A binder for this site on an archaeal winged helix-turn-helix transcriptional regulator faces a mixed chemical problem. Charged side chains, histidines and exposed backbone need polar partners, yet they lie beside tyrosine, isoleucine and cysteines that offer nonpolar surface.

The target sequence is: MIIKKVKIFKALSDETRLKILSYLLEHDYCACDFASLTAKDQTTISKHLKVLVEAGLLKYEKHGRNIIYSISDSATTQLLQTFGIGDIKICHENAPSCCACKVDNGKINEKC

The starting binder, a 112-residue nanobody, is: EVQLVESGGGLVQAGGSLRLSCVASGIIISRYSMAWYRQPPGNERDWVATIVRGHIDYADSVKGRFTVSRDNAKNTLYLQMNSLEPEDTATYYCWDFRNDIWGQGTLVTVSS

In silico complex, binder last:
């Protein structure tokens, strides 16, 4: 259905939501993890997660006080990988595996 | 193929302890949300505990008595059950949320 496809494309058209999806391609997460991973407040994160769930890209389960998120199925995983979402390098000060390679006039910055 | 195999169940007297194991193959358990559920005889499956990354949560009925842990080198999830009560009698299952895969279960019987 074309309406469902429009929802998916709208859900993908946001930098924060792409970051959330890239994290979830590698691991499952609690909703509480994303505030620090994305440097956004929890209210903003909840809105983004709702958009991704409504688009059928994520599923969730409530266990105790935590809401656990995962990619909805293997077909969705393949779709996101085809778009290169798994190759997104997320670089911010709170990302321990991130290497911020600043390119100044074609040179790689030593801060990496 | 993803497989989960529970073991360690048996007959134990009230106040006793058991440790359940869930050996996983086809997935890396440190990446995913793993959970323990239990199904008392003639009843629905009830959530027991969840581990996702560094977050662990327990059902109120087992908090303080049960402990979830994992050994990433053995790809094994554990449930340490202490101070067992007859109400803990159930078949215990581990669950992989990402793939929606259940183990076969291991029976725990707590006698008064």
């Amino acid at each position: 259905m074309i309406i469902k496809k429009v929802k998916i494309f709208k859900a993908l058209s946001d930098e924060t939501r792409l970051k959330i999806l890239s994290y979830l391609l590698e691991h499952d997460y609690c909703a509480c993890d994303f505030a620090s991973l994305t440097a956004k407040d929890q209210t903003t994160i909840s809105k983004h997660l709702k958009v991704l769930v409504e688009a059928g890209l994520l599923k969730y389960e409530k266990h105790g006080r935590n809401i656990i998120y995962s990619i909805s199925d293997s077909a969705t995983t393949q779709l996101l990988q085809t778009f290169g979402i798994g190759d997104i390098k997320i670089c911010h000060e709170n990302a321990p595996s991130c290497c911020a390679c600043k390119v100044d006039n074609g040179k790689i910055n030593e801060k990496c | 193929e993803v497989q989960l195999v529970e073991s360690g169940g048996g007959l134990v007297q009230a106040g006793g302890s058991l440790r359940l194991s869930c050996v996983a193959s086809g997935i890396i358990i440190s990446r995913y949300s793993m959970a323990w559920y239990r199904q008392p005889p003639g009843n629905e499956r009830d959530w027991v505990a969840t581990i996702v990354r560094g977050h662990i949560d327990y059902a109120d009925s087992v908090k303080g008595r049960f402990t979830v842990s994992r050994d990433n080198a053995k790809n094994t999830l554990y449930l340490q059950m202490n101070s067992l009560e007859p109400e803990d009698t159930a078949t215990y299952y581990c669950w992989d949320f990402r793939n929606d895969i259940w183990g076969q279960g291991t029976l725990v019987t707590v006698s008064s």

Numbering runs sequentially along each chain rather than by an antibody scheme, and substitutions are always in the binder. All structures and outcomes here are computed, not measured, and real binding may differ.

Binder R31 in CDR1 touches target H27 and D28, while F97 in CDR3 lies across the target's strands at K59 to E61 and I68 to S70. Is R31Y+F97Q predicted to bind more strongly than the starting design?

Result: No, weaker. Y31 keeps the old contacts, but Q97, despite a new hydrogen bond to target I68's backbone, covers much less of the strands. Lost nonpolar contact is the likely cost.

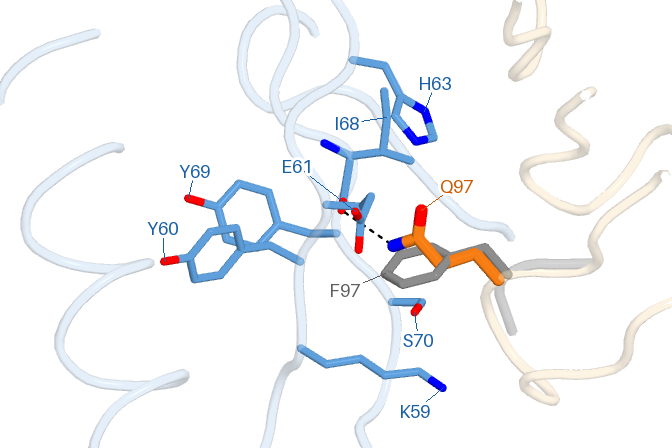
F97Q is shown near target K59, E61, I68 and S70, with the old side chain gray, the new one orange and target residues blue. Here and below, any dashes link polar atoms that lie close in one sampled model; the text counts only contacts that most of the models share.

In CDR2, T50 hydrogen-bonds to target H63, and D57 engages target R65 and N66. Up, down or flat: where does T50K+D57Q send predicted binding?

Result: Down. K50 gains a salt bridge to target E61, but Q57 gives up the aspartate's partners, and target H63 loses its hydrogen bonds to binder positions 50 and 37. The new charge pair apparently cannot compensate.

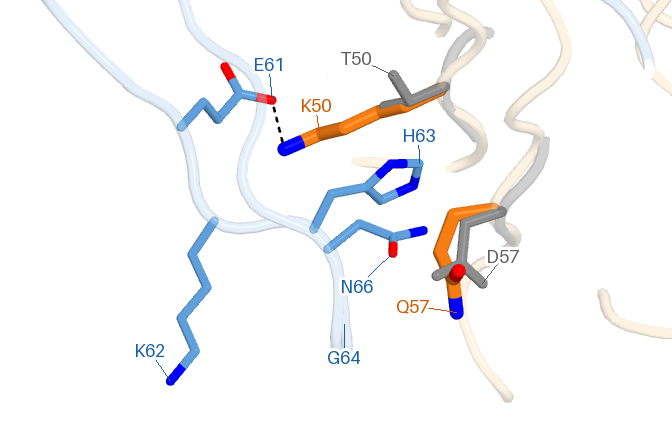
T50K+D57Q appears near target E61, H63 and N66, with the old binder laid onto the new pose.

Binder R31 rests against target H27, D57 pairs with target R65, and F97 covers the strands. How would you describe the expected impact of R31W+D57E+F97W?

Result: Strongly negative, most likely. The binder can no longer be placed reliably. All three side chains grow, so crowding is plausible, but there are no contacts to confirm it.

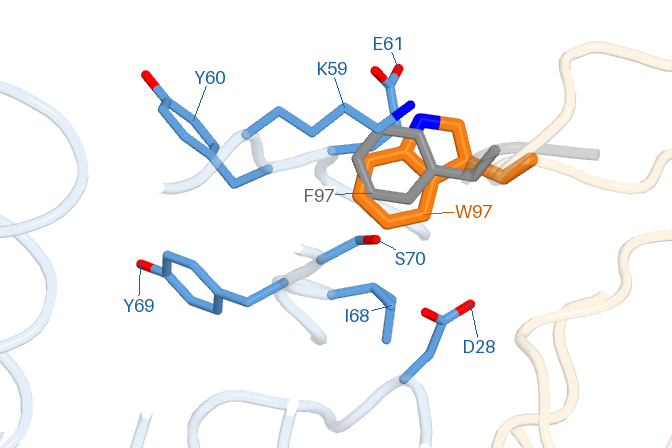
F97W is shown with target K59, E61, I68 and S70.

Binder R31 and R53 touch target H27 and Y29 respectively. R98 in CDR3 forms a salt bridge with target D28 and hydrogen bonds with target L24, K59 and S70. Is R31E+R53K+R98K modelled as stronger than the running best?

Result: No, far weaker, with no dependable pose. Lysine keeps the charge at 98 but may not reproduce arginine's spread of hydrogen bonds. The charge reversal at 31 could also contribute.

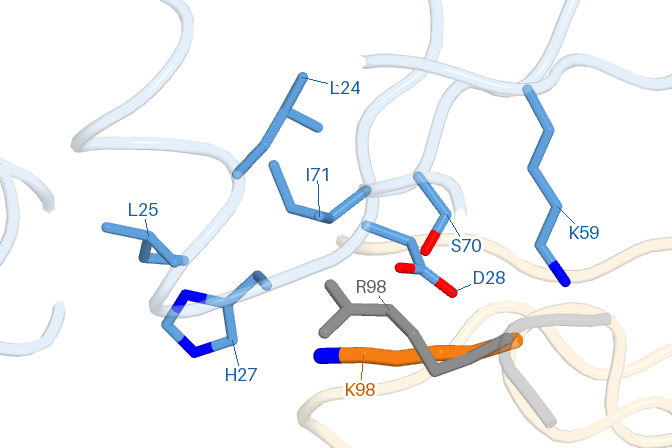
R98K is shown with target L24, D28, K59 and S70.

V52 in CDR2 nestles among target D28, Y29 and I68, while binder D57 meets target R65 and F97 the strands. Does V52T+D57E+F97Y move predicted binding up, down or not at all?

Result: Far down. The pose is uncertain, so one can only suspect that hydroxyl groups are unwelcome at two nonpolar contacts, or that the longer acid fits poorly.

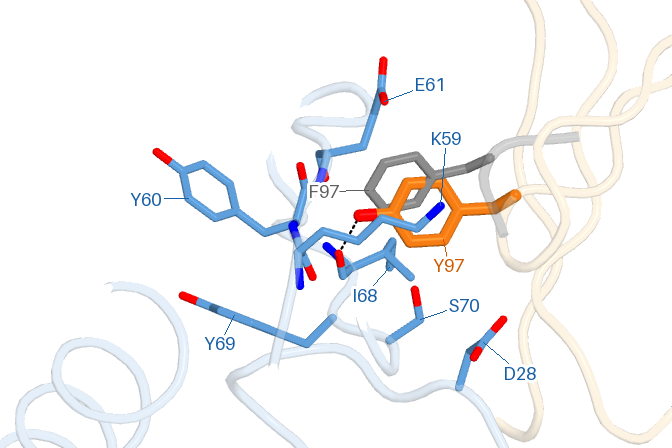
F97Y is shown with target Y60, E61, I68 and Y69.

In CDR1, S33 sits against target D28 and A35 grazes target H63, while binder R53 leans on target Y29. What impact would you expect from S33L+A35Y+R53I?

Result: Strongly negative in the prediction. No trustworthy complex emerges, perhaps because the two small CDR1 positions lack room for large side chains.

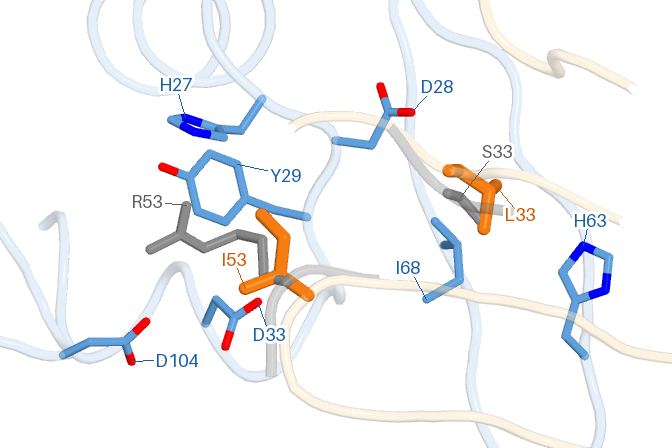
S33L+R53I is shown with target H27, D28 and Y29.

Binder S30 in CDR1 brushes target H27, S33 bonds through its backbone to target D28, and F97 spans the strands. Is S30E+S33A+F97L predicted to beat the running best?

Result: Yes, stronger, and it becomes the running best. A33 keeps the backbone bond, L97 fits against target E61, I68 and S70, and binder R53 now reaches target H27. Smaller side chains may let the loops settle better, though no single substitution can take the credit.

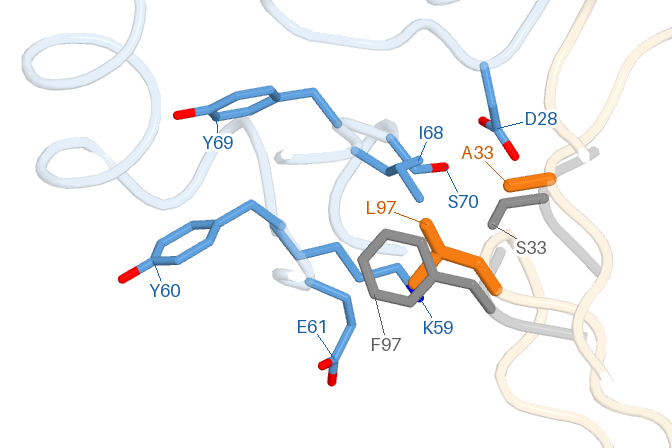
S33A+F97L is shown with target D28, E61, I68 and S70.

Binder A33 now holds the backbone bond to target D28, and A35 still lies at the edge of target H63. Is predicted binding up, down or flat with A33P+A35Q?

Result: Sharply down, without a reliable pose. Proline lacks an amide hydrogen and restricts the backbone, which could disrupt that bond, and glutamine may crowd position 35.

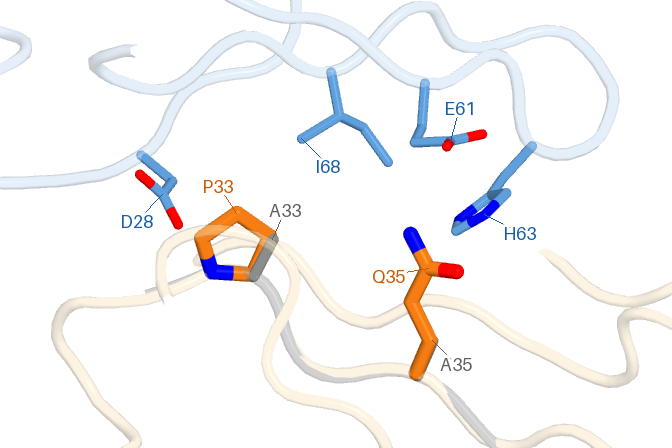
A33P+A35Q is laid onto the earlier design's pose near target D28 and H63.

G54 in CDR2 has no steady partner, and binder D57 hydrogen-bonds to target N66 and the backbone of target R65. How would you describe the modelled impact of G54Q+D57F?

Result: Positive, most likely, and both substitutions are carried forward. F57 lies against target C30, N66 and I68, whereas Q54 only skims target D33. Covering this partly nonpolar patch may be worth more than hydrogen bonds that compete with water.

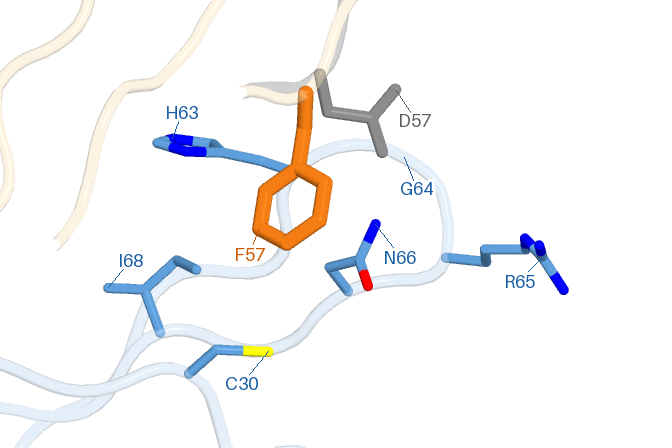
D57F is shown with target C30, R65, N66 and I68.

Binder T50 bonds to target H63, while H55 in CDR2 touches target C32 and bonds to target D33. Is T50W+H55V a stronger predicted binder than the running best?

Result: No, much weaker. W50 reaches more target surface, but V55 loses steady contact, and binder framework residues Y37 and W47 lose their bond to target H63 and contact with target G64 respectively. Added bulk apparently cannot replace these interactions.

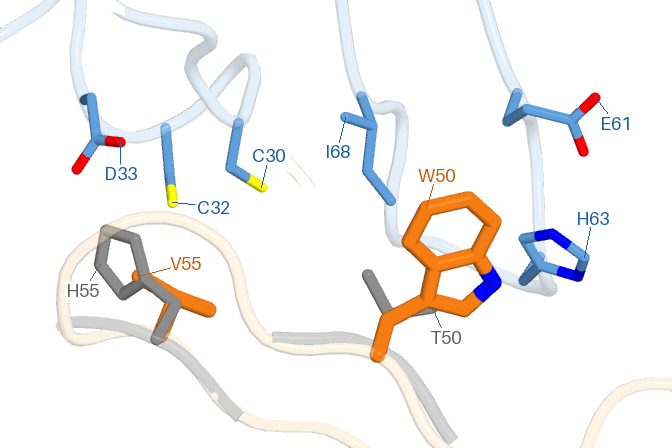
T50W+H55V is shown with target C32, D33, E61 and H63.

Y32 in CDR1 rests on target D28, and binder F57 covers target C30, N66 and I68. Up, down or flat: what does Y32V+F57L do to computed binding?

Result: Flat, so the running best stays. V32 hardly reaches target D28 and L57 keeps only target N66, while binder R53 and R98 gain contacts. Neither aromatic ring seems essential.

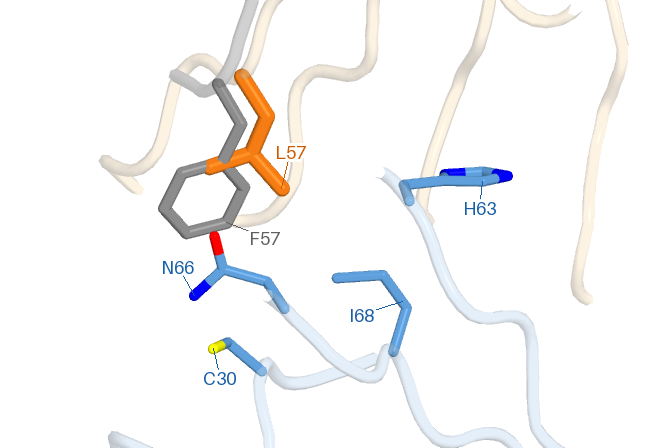
F57L is shown with target C30, N66 and I68.

Binder T50 bonds to target H63, R53 touches target H27 and Y29, and N99 in CDR3 grazes target K59. What is the likely impact of T50Q+R53N+N99D?

Result: Negative, as modelled. N53 adds a hydrogen bond to target D33, but target H63 again loses its bonds to binder positions 50 and 37, which probably outweighs the gain.

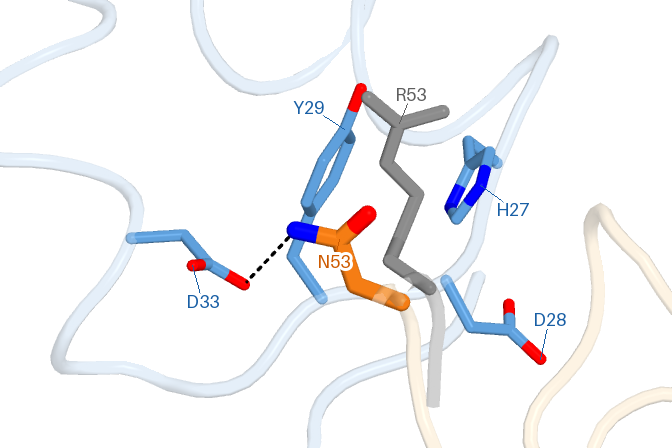
R53N is shown with target H27, Y29 and D33.

Binder Q54 skims target D33, and H55 hydrogen-bonds to the same aspartate. Is Q54S+H55R expected to bind more strongly than the running best?

Result: No, about equivalent, and it is not kept. S54 makes no steady contact, while R55 lies along target C30 and C32 and forms a salt bridge with target D33. The cost of ordering and desolvating arginine may cancel that benefit.

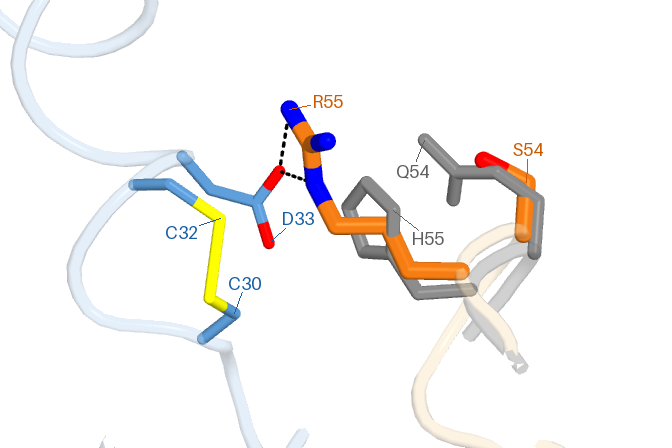
Q54S+H55R is shown with target C30, C32 and D33.

Binder T50 partners target H63, and R98 links target L24, D28, K59 and S70. Does predicted binding go up, go down or stay flat with T50S+R98P?

Result: Far down. S50 preserves its hydrogen bond, whereas P98 loses the salt bridge and the bonds to target L24 and S70. That points to the missing arginine as the likelier cause.

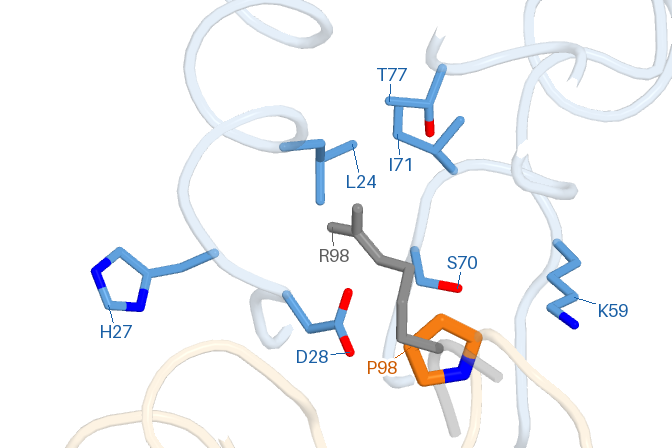
R98P is shown with target L24, D28, K59 and S70.

Binder R31 meets target H27 and D28, while A35 grazes target H63 and T50 bonds to it. How would you rate the computed impact of R31K+A35G+T50A?

Result: Strongly negative, most likely. K31 keeps its contacts, but G35 loses touch, A50 has no hydroxyl to offer, and binder Y37 switches its bond from target H63 to E61. Leaving that histidine without these partners probably matters.

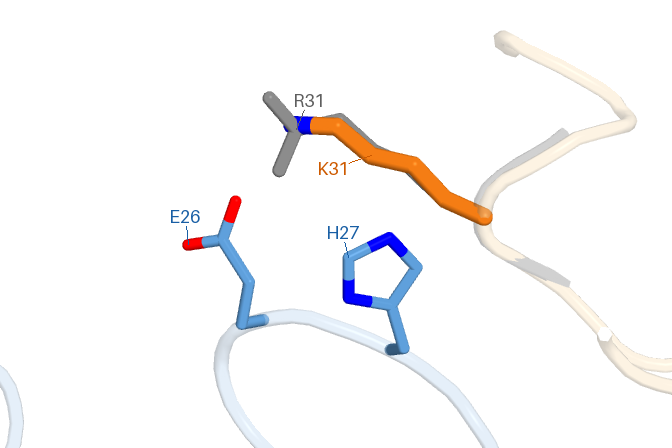
R31K is shown with target E26 and H27.

Binder Y32 lies against target D28, and I56 in CDR2 has no steady target contact. Is Y32H+I56L predicted to be stronger than the running best?

Result: Yes, stronger, and it becomes the running best. H32 eases away from target D28, which binder R98 now presses against and the like-charged binder D96 approaches. L56 stays off the target. These contacts do not clearly explain the gain.

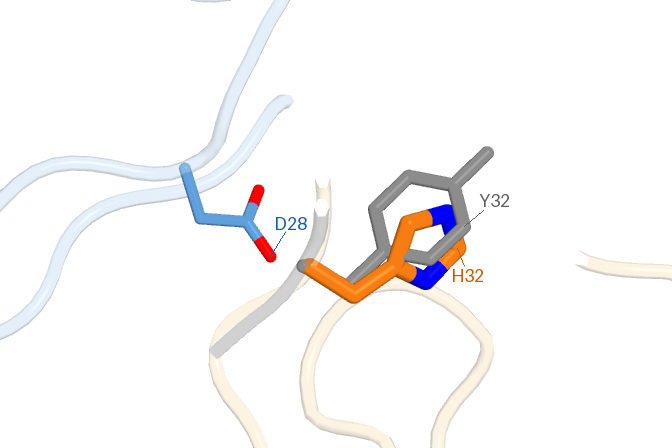
Y32H is shown with target D28.

Binder R53 touches target H27 and Y29, and L97 sits on target I68 and S70. Up, down or flat: how does R53T+L97M affect modelled binding?

Result: Flat, and neither is kept. T53 adds a bond to target D33, and M97 covers the strands as broadly as phenylalanine does. Wider contact alone does not seem to help.

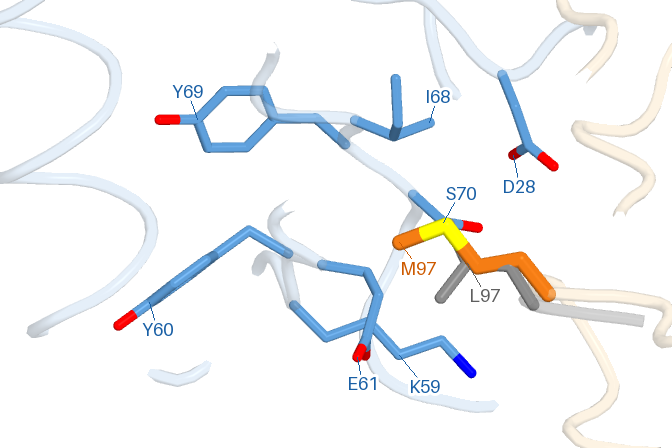
L97M is shown with target K59, E61, I68 and S70.

Binder A33 bonds to target D28, and Q54 brushes target D33. What impact would you predict for A33S+Q54G, which restores two starting residues?

Result: Negligible, most likely, so the running best stands. S33 keeps the backbone bond, G54 has no steady contact, and binder R31 gains a salt bridge to target E26. This hints that the earlier gains owe more to the substitutions that accompanied S33A and G54Q.

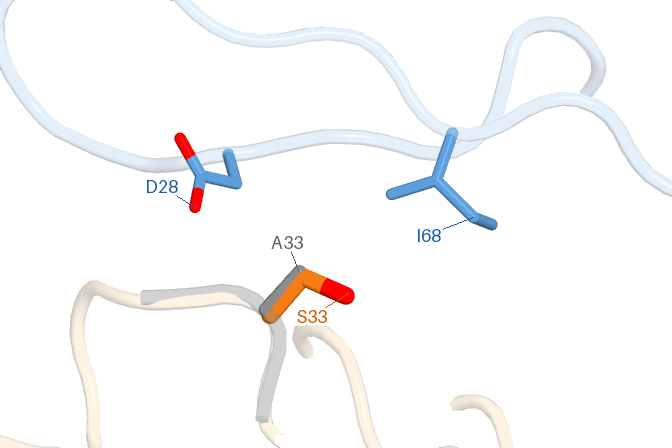
A33S is shown with target D28 and I68.

M34 in CDR1 has no steady partner on the target, and binder Q54 only just reaches target D33. Is M34L+Q54E a stronger predicted binder than the running best?

Result: No, about equivalent, and it is not adopted. Neither new side chain holds a target contact, which probably explains the tolerance.

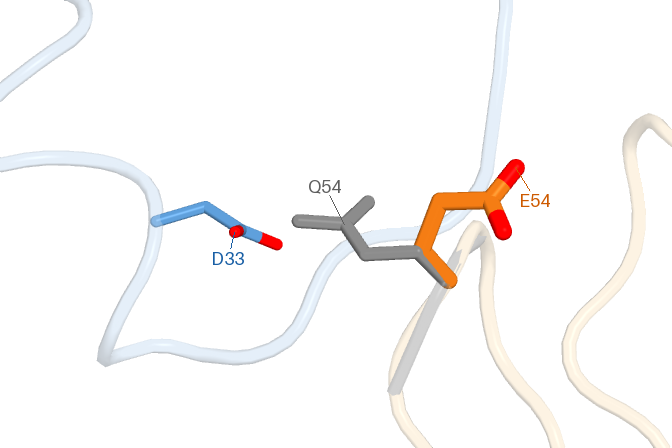
Q54E is shown with target D33.

The best design overall carries S30E+Y32H+S33A+G54Q+I56L+D57F+F97L. It is predicted to bind far better than the start, with a confidently modelled interface.

Its sequence is: EVQLVESGGGLVQAGGSLRLSCVASGIIIERHAMAWYRQPPGNERDWVATIVRQHLFYADSVKGRFTVSRDNAKNTLYLQMNSLEPEDTATYYCWDLRNDIWGQGTLVTVSS

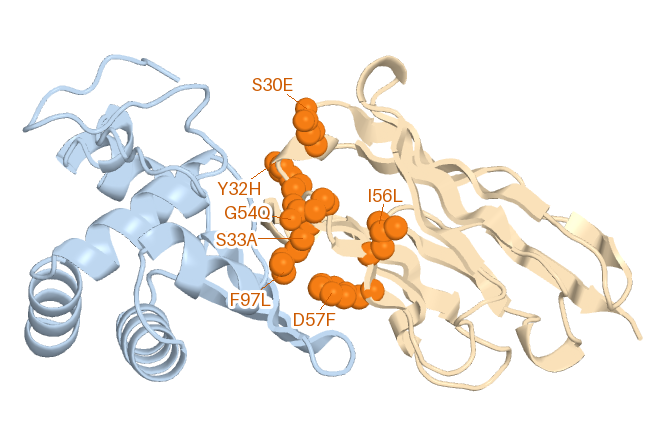
The whole final complex is shown with the target pale blue, the binder pale orange and side chains that differ from the start as orange spheres.

What does this target want? The predictions favor keeping a polar core: binder R98 paired with target D28, backbone bonds from binder positions 31 and 33 to that same aspartate, and binder T50, Y37, W47 and W95 gathered around target H63. At binder position 55, either histidine or arginine can supply a partner for target D33.

Around that core they favor nonpolar side chains near target I68: valine at binder position 52, phenylalanine at 57 (with leucine tolerated), and leucine or methionine at 97. Binder position 33 does well with alanine or serine and 35 with alanine, while 54 is permissive.

The predictions disfavor variants that replace binder T50 or R98, put bulk at 33 or 35 or proline at 33, or place glutamine, tyrosine or tryptophan at 97. Because these substitutions always come with others, each warning is an inference from the pattern across variants.